# Binding the helices and strands of a Bacteroidales HU domain

A phenylalanine on a target helix, a short way along from a glutamate, marked the site in this study: an aromatic ring with a charged neighbor, in a hydrophobic surface that continued onto nearby strands. The target was an HU domain-containing protein from Bacteroidales, and the binder was a 66-residue helical minibinder.

Target sequence: MKYKVVRRKNPQTPQAQGKYYANAVNAGKFTVKDFANEIAGRSSLTRGDIENVLNNFLDELPTFLKLGLSVKLGEFGTVRLSLSSKGANTAAEFKSDFIKGVKVIFTPSVDLKEGLKDITFEEAK

Starting binder: SEKLSPEEKLIIISALSVHKFSKQFDVLFRVLKSGKLSEEEREEIKREMKEIEEEYLKAVKEVLES

All structures and effects on binding were computed, and none was measured. Each trial was compared with the baseline, the best design up to that point. Mutations always refer to the binder.

## The end of the first helix and the adjoining loop

In trial 1, Phe29Tyr+Ile45Met sharply decreased predicted affinity. Phe29 had rested against target Phe76, and tyrosine kept that contact while also reaching Glu75. Ile45 had packed against target Leu45, whereas methionine found no lasting partner. The hydrogen bond from binder Ser17 to target Glu60 also disappeared, so the cost may have extended beyond the mutated sites.

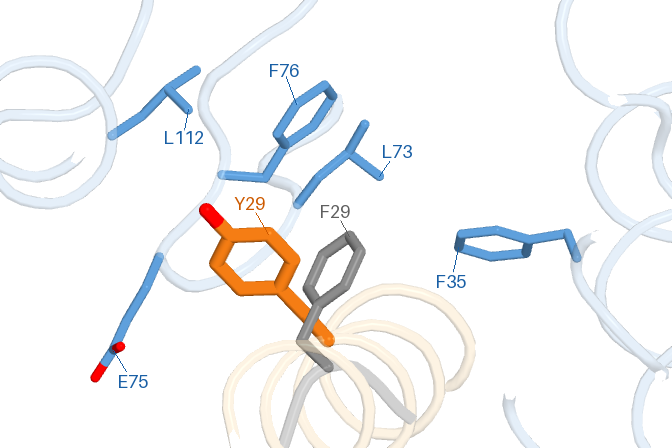
Phe29Tyr near target Phe35, Glu75 and Phe76, with the old side chain gray, the new one orange and target residues blue. These views use one predicted model apiece and draw its polar contacts as dashes; the description keeps to bonds found in a majority of the models.

Leu32Lys+Ser34Gly+Met49Leu, in trial 2, was predicted to bind far worse, and no reliable complex emerged. Leu32 had lain against target Phe35, Glu38 and Ile39, and Met49 against Leu45. Binder residues 32 and 34 had both made backbone hydrogen bonds to target Arg42. A charge in Leu32's largely nonpolar setting was one plausible cause, and a more flexible glycine loop another.

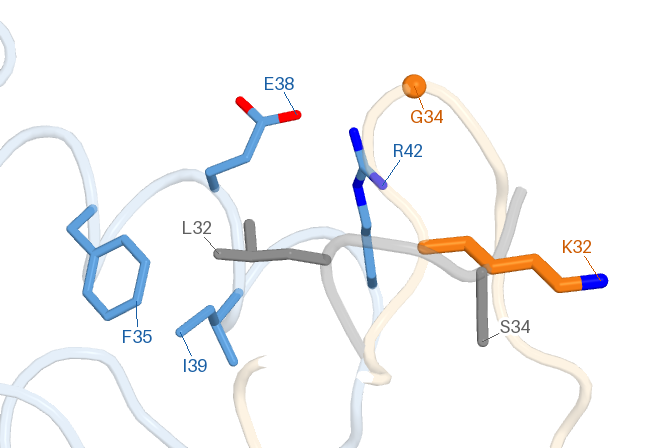
Leu32Lys+Ser34Gly laid onto the earlier pose, beside target Phe35, Glu38, Ile39 and Arg42.

## The strand edge and the serine loop

Trial 3, Ser22Asp+Arg42Lys, increased predicted affinity and became the baseline. Ser22 had hydrogen-bonded to the backbone of target Lys72; aspartate bonded instead to that of Gly74, where a carboxylate could accept a bond from an amide NH. On the binder's second helix, Arg42 had packed against target Arg42 and Ser43. Lysine kept Ser43 and gained a backbone hydrogen bond to Ser44, although binder Ser34 lost its bond to the target. Less crowding of positive charges may have helped, but the mutations were not tested separately.

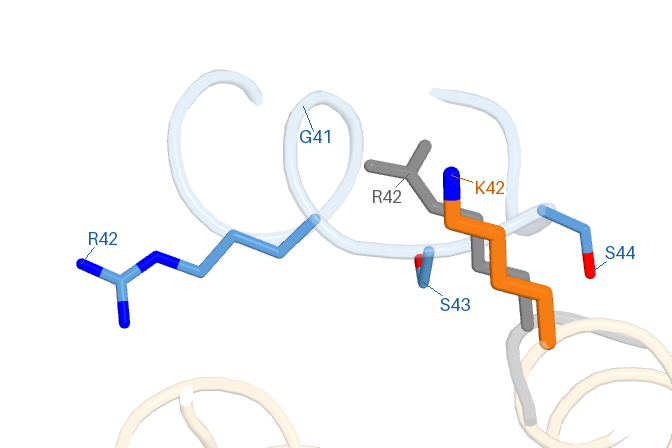
Arg42Lys beside target Gly41, Arg42, Ser43 and Ser44.

## Along the face of the first helix

Ser14Arg+Phe29Arg came out far behind in the prediction in trial 4, with no dependable binding mode. Ser14 had touched target Phe64, and Phe29 had touched Phe76. Both mutations thus put a long, charged side chain where a neutral one had met an aromatic ring, probably a costly place to shed water.

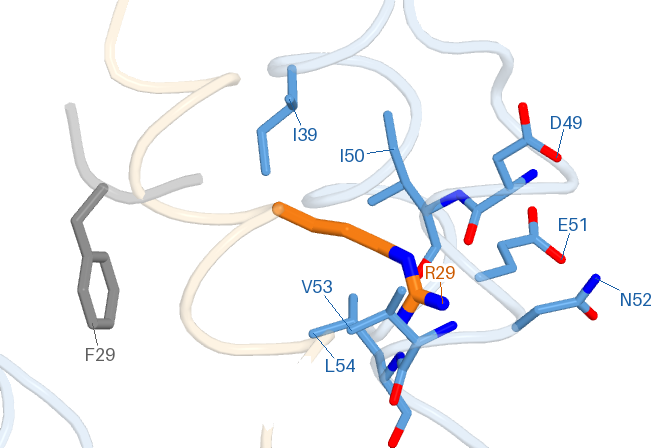
Phe29Arg laid onto the earlier pose, with target Ile39, Ile50, Val53 and Leu54.

In trial 5, Gln24Arg+Lys33Arg was predicted to impair binding severely, and the binder's placement became uncertain. Gln24 had packed against target Val53, which offered arginine no countercharge. Lys33 had formed a salt bridge with target Glu75 in the starting design. Arginine could in principle do the same, so the old contacts did not fully explain the result.

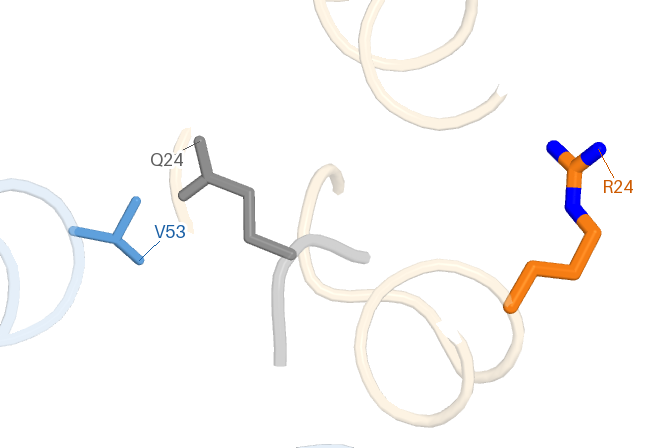
Gln24Arg laid onto the earlier pose, next to target Val53.

Predicted affinity fell steeply with Ser14Ala+Phe21Leu+Leu28Met in trial 6. Alanine still touched target Phe64. However, Phe21 had spanned target Asn56, Phe57, Glu60 and Phe64, and leucine reached only Phe57. Methionine kept Leu28's contact with target Ile39 but lost Ile50. Thinner packing in the middle of the interface was the likely cost.

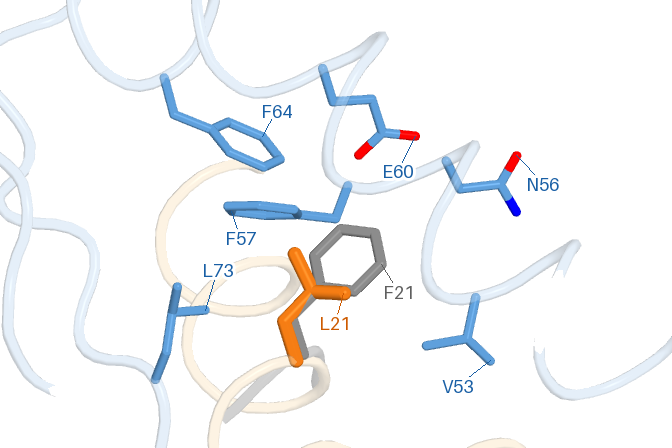
Phe21Leu among target Asn56, Phe57, Glu60 and Phe64.

Trial 7 combined Phe21Leu+Val31Pro+Glu43Ile and was predicted to bind much worse. Leucine retained target Phe57 and Phe64 but left Asn56 and Glu60. Proline, which tends to distort helices, made a backbone hydrogen bond to target Arg42 but gave up Val31's packing on Ile39 and Ser43. Position 43 only grazed target Ser44 before and after. A new salt bridge from binder Asp22 to target Lys72 evidently did not compensate.

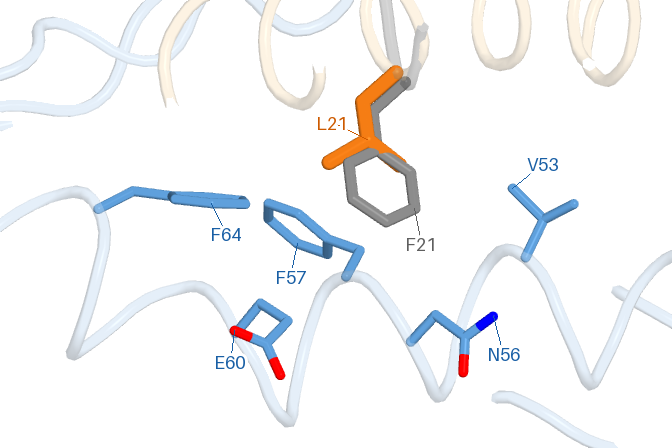
Phe21Leu with target Val53, Asn56, Phe57, Glu60 and Phe64.

## The margins of the interface

Ala15Tyr+Lys20Leu decreased predicted affinity in trial 8. Tyrosine merely brushed target Leu69, as alanine had, and neither residue at position 20 held a stable contact. The added hydrophobic surface bought no packing, though the contacts did not account for the decline itself.

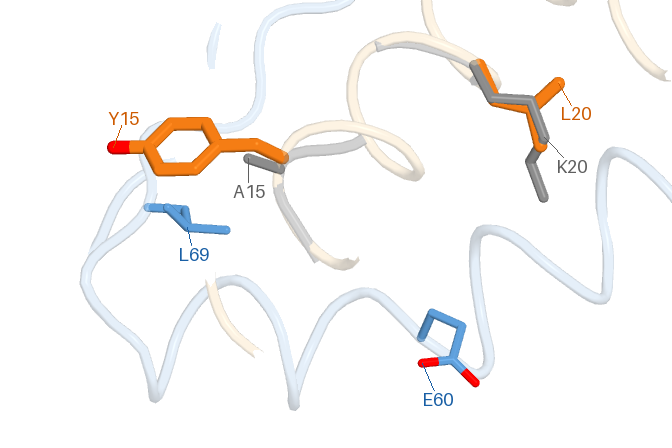
Ala15Tyr+Lys20Leu with target Glu60 and Leu69.

In trial 9, Val31Gln+Leu32Lys+Lys42Asn came out far behind in the prediction and yielded no trustworthy pose. Val31 and Leu32 had both covered target Ile39, while binder Lys42 had engaged the Ser43–Ser44 loop. As in trial 2, Leu32Lys accompanied loss of the pose, suggesting without proving that this patch needed nonpolar cover.

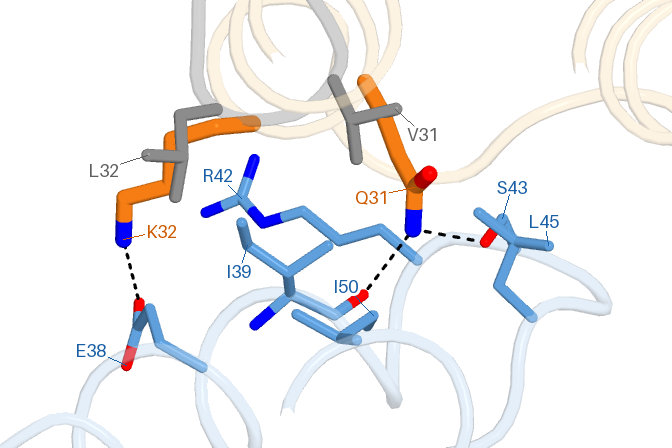
Val31Gln+Leu32Lys near target Glu38, Ile39, Arg42 and Ser43.

## Around target Phe64

Ser14Ile+Val18Ala+Lys42Arg was predicted to impair binding in trial 10. Isoleucine extended position 14's reach from target Phe64 to Thr63 and Leu67, but binder Leu10 lost Leu67. Alanine kept Phe64 while dropping Val18's contact with target Val71. The restored arginine again lay against target Arg42 and lacked the backbone bond to Ser44, consistent with lysine having contributed in trial 3.

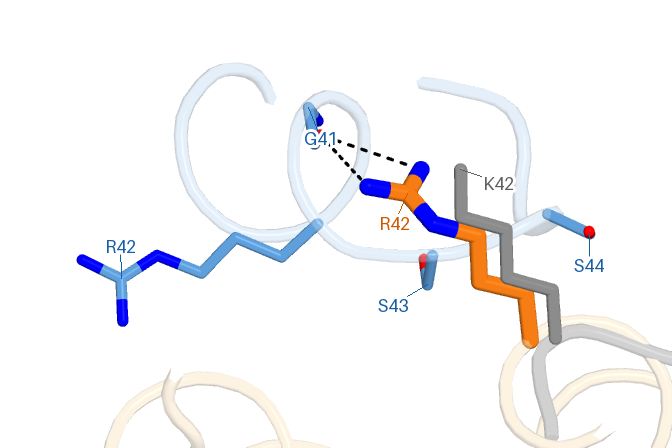
Lys42Arg beside target Gly41, Arg42, Ser43 and Ser44.

Trial 11, Phe21Tyr+Phe29Arg, brought a large decrease in predicted affinity, and the complex could not be modelled with confidence. Tyrosine added a hydroxyl to the ring that had lain against target Phe57 and Phe64, while arginine replaced the partner of target Phe76. Phe29Arg had also accompanied a lost pose in trial 4, making it a likely contributor.

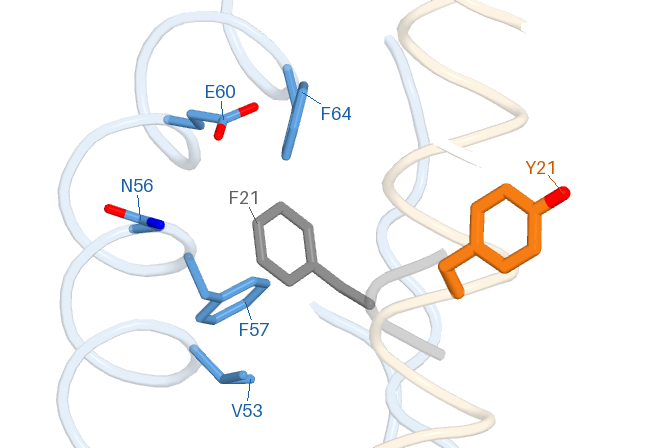
Phe21Tyr laid onto the earlier pose, among target Asn56, Phe57, Glu60 and Phe64.

In trial 12, Leu10Phe+Ser14Asn+Asp26Ser came out ahead in the prediction and was carried forward as the baseline. Phenylalanine kept Leu10's contact with target Leu67 and added Thr63. Asparagine kept Phe64 and added Leu67. Ser26 only skimmed target Gly74 and Glu75, but it removed a negative charge near that glutamate. Elsewhere, binder Asp22 formed a salt bridge with target Lys72, and Phe21 reached Val53. Fuller packing and less repulsion could both have contributed.

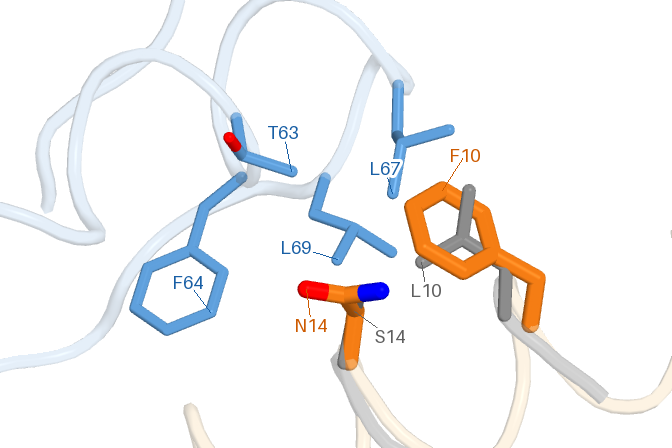
Leu10Phe+Ser14Asn against target Thr63, Phe64, Leu67 and Leu69.

## The center of the site and target Lys72

Ile11Met+Asp22Ser+Leu37Asn was predicted to bind far worse in trial 13. Serine held none of Asp22's interactions with target Lys72 and Gly74. Ile11 and Leu37 had only lightly touched target Leu67 and Arg42, respectively, and their replacements made no consistent contact. Binder Leu28, Val31 and Leu32 also lost packing. Because the starting design had accommodated Ser22, the accompanying mutations may have mattered too.

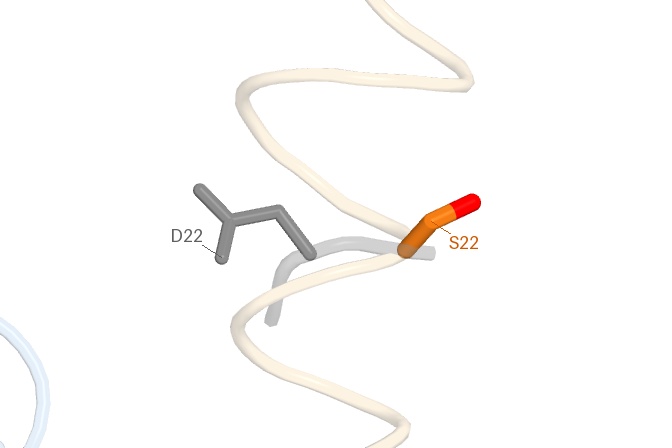
Asp22Ser with the old binder laid onto the new pose, where no target residue was close enough to draw.

Predicted affinity dropped sharply in trial 14, with Val18Tyr+Phe21Tyr+Met49Ile. Tyr18 kept valine's packing and hydrogen-bonded to the backbone of target Lys72. Tyr21 bonded to target Glu60 but lost Val53, and Ile49 retained target Leu45. Meanwhile, binder Asp22 lost its salt bridge with Lys72, perhaps displaced by Tyr18. New hydrogen bonds were no guarantee of a better prediction.

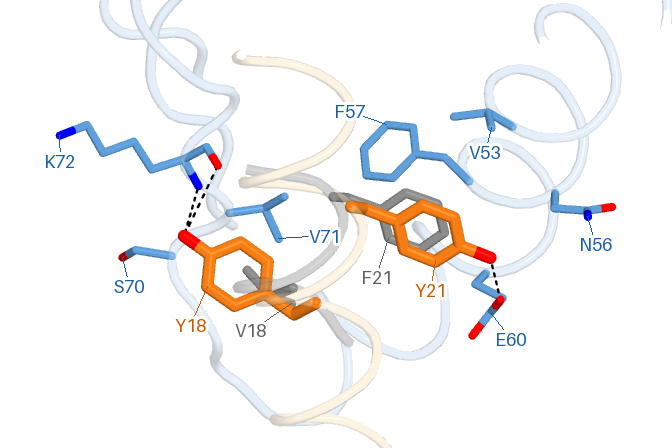
Val18Tyr+Phe21Tyr with target Phe57, Glu60, Val71 and Lys72.

Phe21Leu+Asp22Ala, in trial 15, was predicted to impair binding greatly. Leucine lost target Val53 and Phe64, and alanine could make neither the Lys72 salt bridge nor the Gly74 hydrogen bond. Binder Phe25 and Leu28 gained packing, but Phe10 and Asn14 left target Leu67 and Ser17 lost its bond to Glu60, suggesting that the helix had shifted.

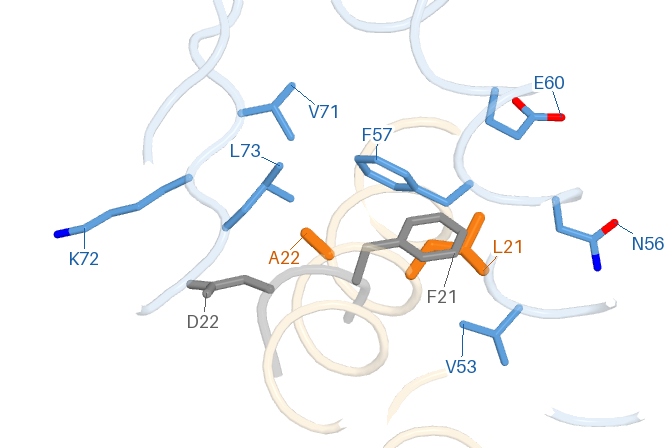
Phe21Leu+Asp22Ala near target Phe57, Glu60, Lys72 and Leu73.

## The second helix and target Leu45

Trial 16, Ser34Asp+Glu43Asn+Ile45Tyr, decreased predicted affinity. Asp34 remained at the fringe of target Arg42, and Asn43 turned a glancing contact with Ser44 into a hydrogen bond. Tyrosine, however, lost Ile45's packing against target Leu45, as methionine had in trial 1. The compact, branched isoleucine seemed the better fit.

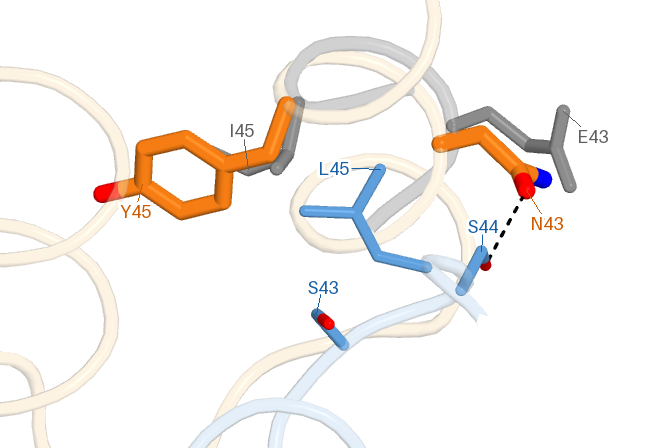
Glu43Asn+Ile45Tyr beside target Ser43, Ser44 and Leu45.

## The resulting complex

The best design was that of trial 12, carrying Leu10Phe+Ser14Asn+Ser22Asp+Asp26Ser+Arg42Lys. It was predicted to bind better than the starting design, with a confidently modelled interface.

Final binder: SEKLSPEEKFIIINALSVHKFDKQFSVLFRVLKSGKLSEEEKEEIKREMKEIEEEYLKAVKEVLES

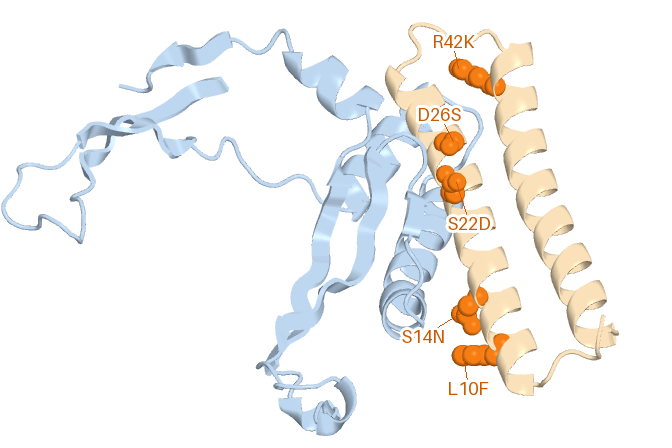
The whole final complex, with the target pale blue, the binder pale orange and side chains that differ from the start as orange spheres.

## What the target wants from a binder

The predictions favored a mostly hydrophobic first helix with a few well-placed polar groups, although every trial combined mutations, so individual preferences remained inferences. Binder Phe21 lay centrally against target Phe57 and Phe64, and every variant with leucine or tyrosine there fell far behind. Val18, Phe25 and Phe29 covered the target's strand residues Val71, Leu73 and Phe76. Leu28, Val31 and Leu32 supplied aliphatic cover for target Ile39, while Phe10 and the neutral Asn14 packed around target Leu67.

Among polar contacts, the predictions favored Asp22 facing target Lys72 and Gly74, with Ser17 bonded to target Glu60. On the second helix, they favored Lys42 at the target's serine loop and Ile45 against target Leu45. They disfavored designs that put positive charges against nonpolar patches, added hydrophobic bulk without a partner, or gained hydrogen bonds at the expense of established packing and the Lys72 salt bridge.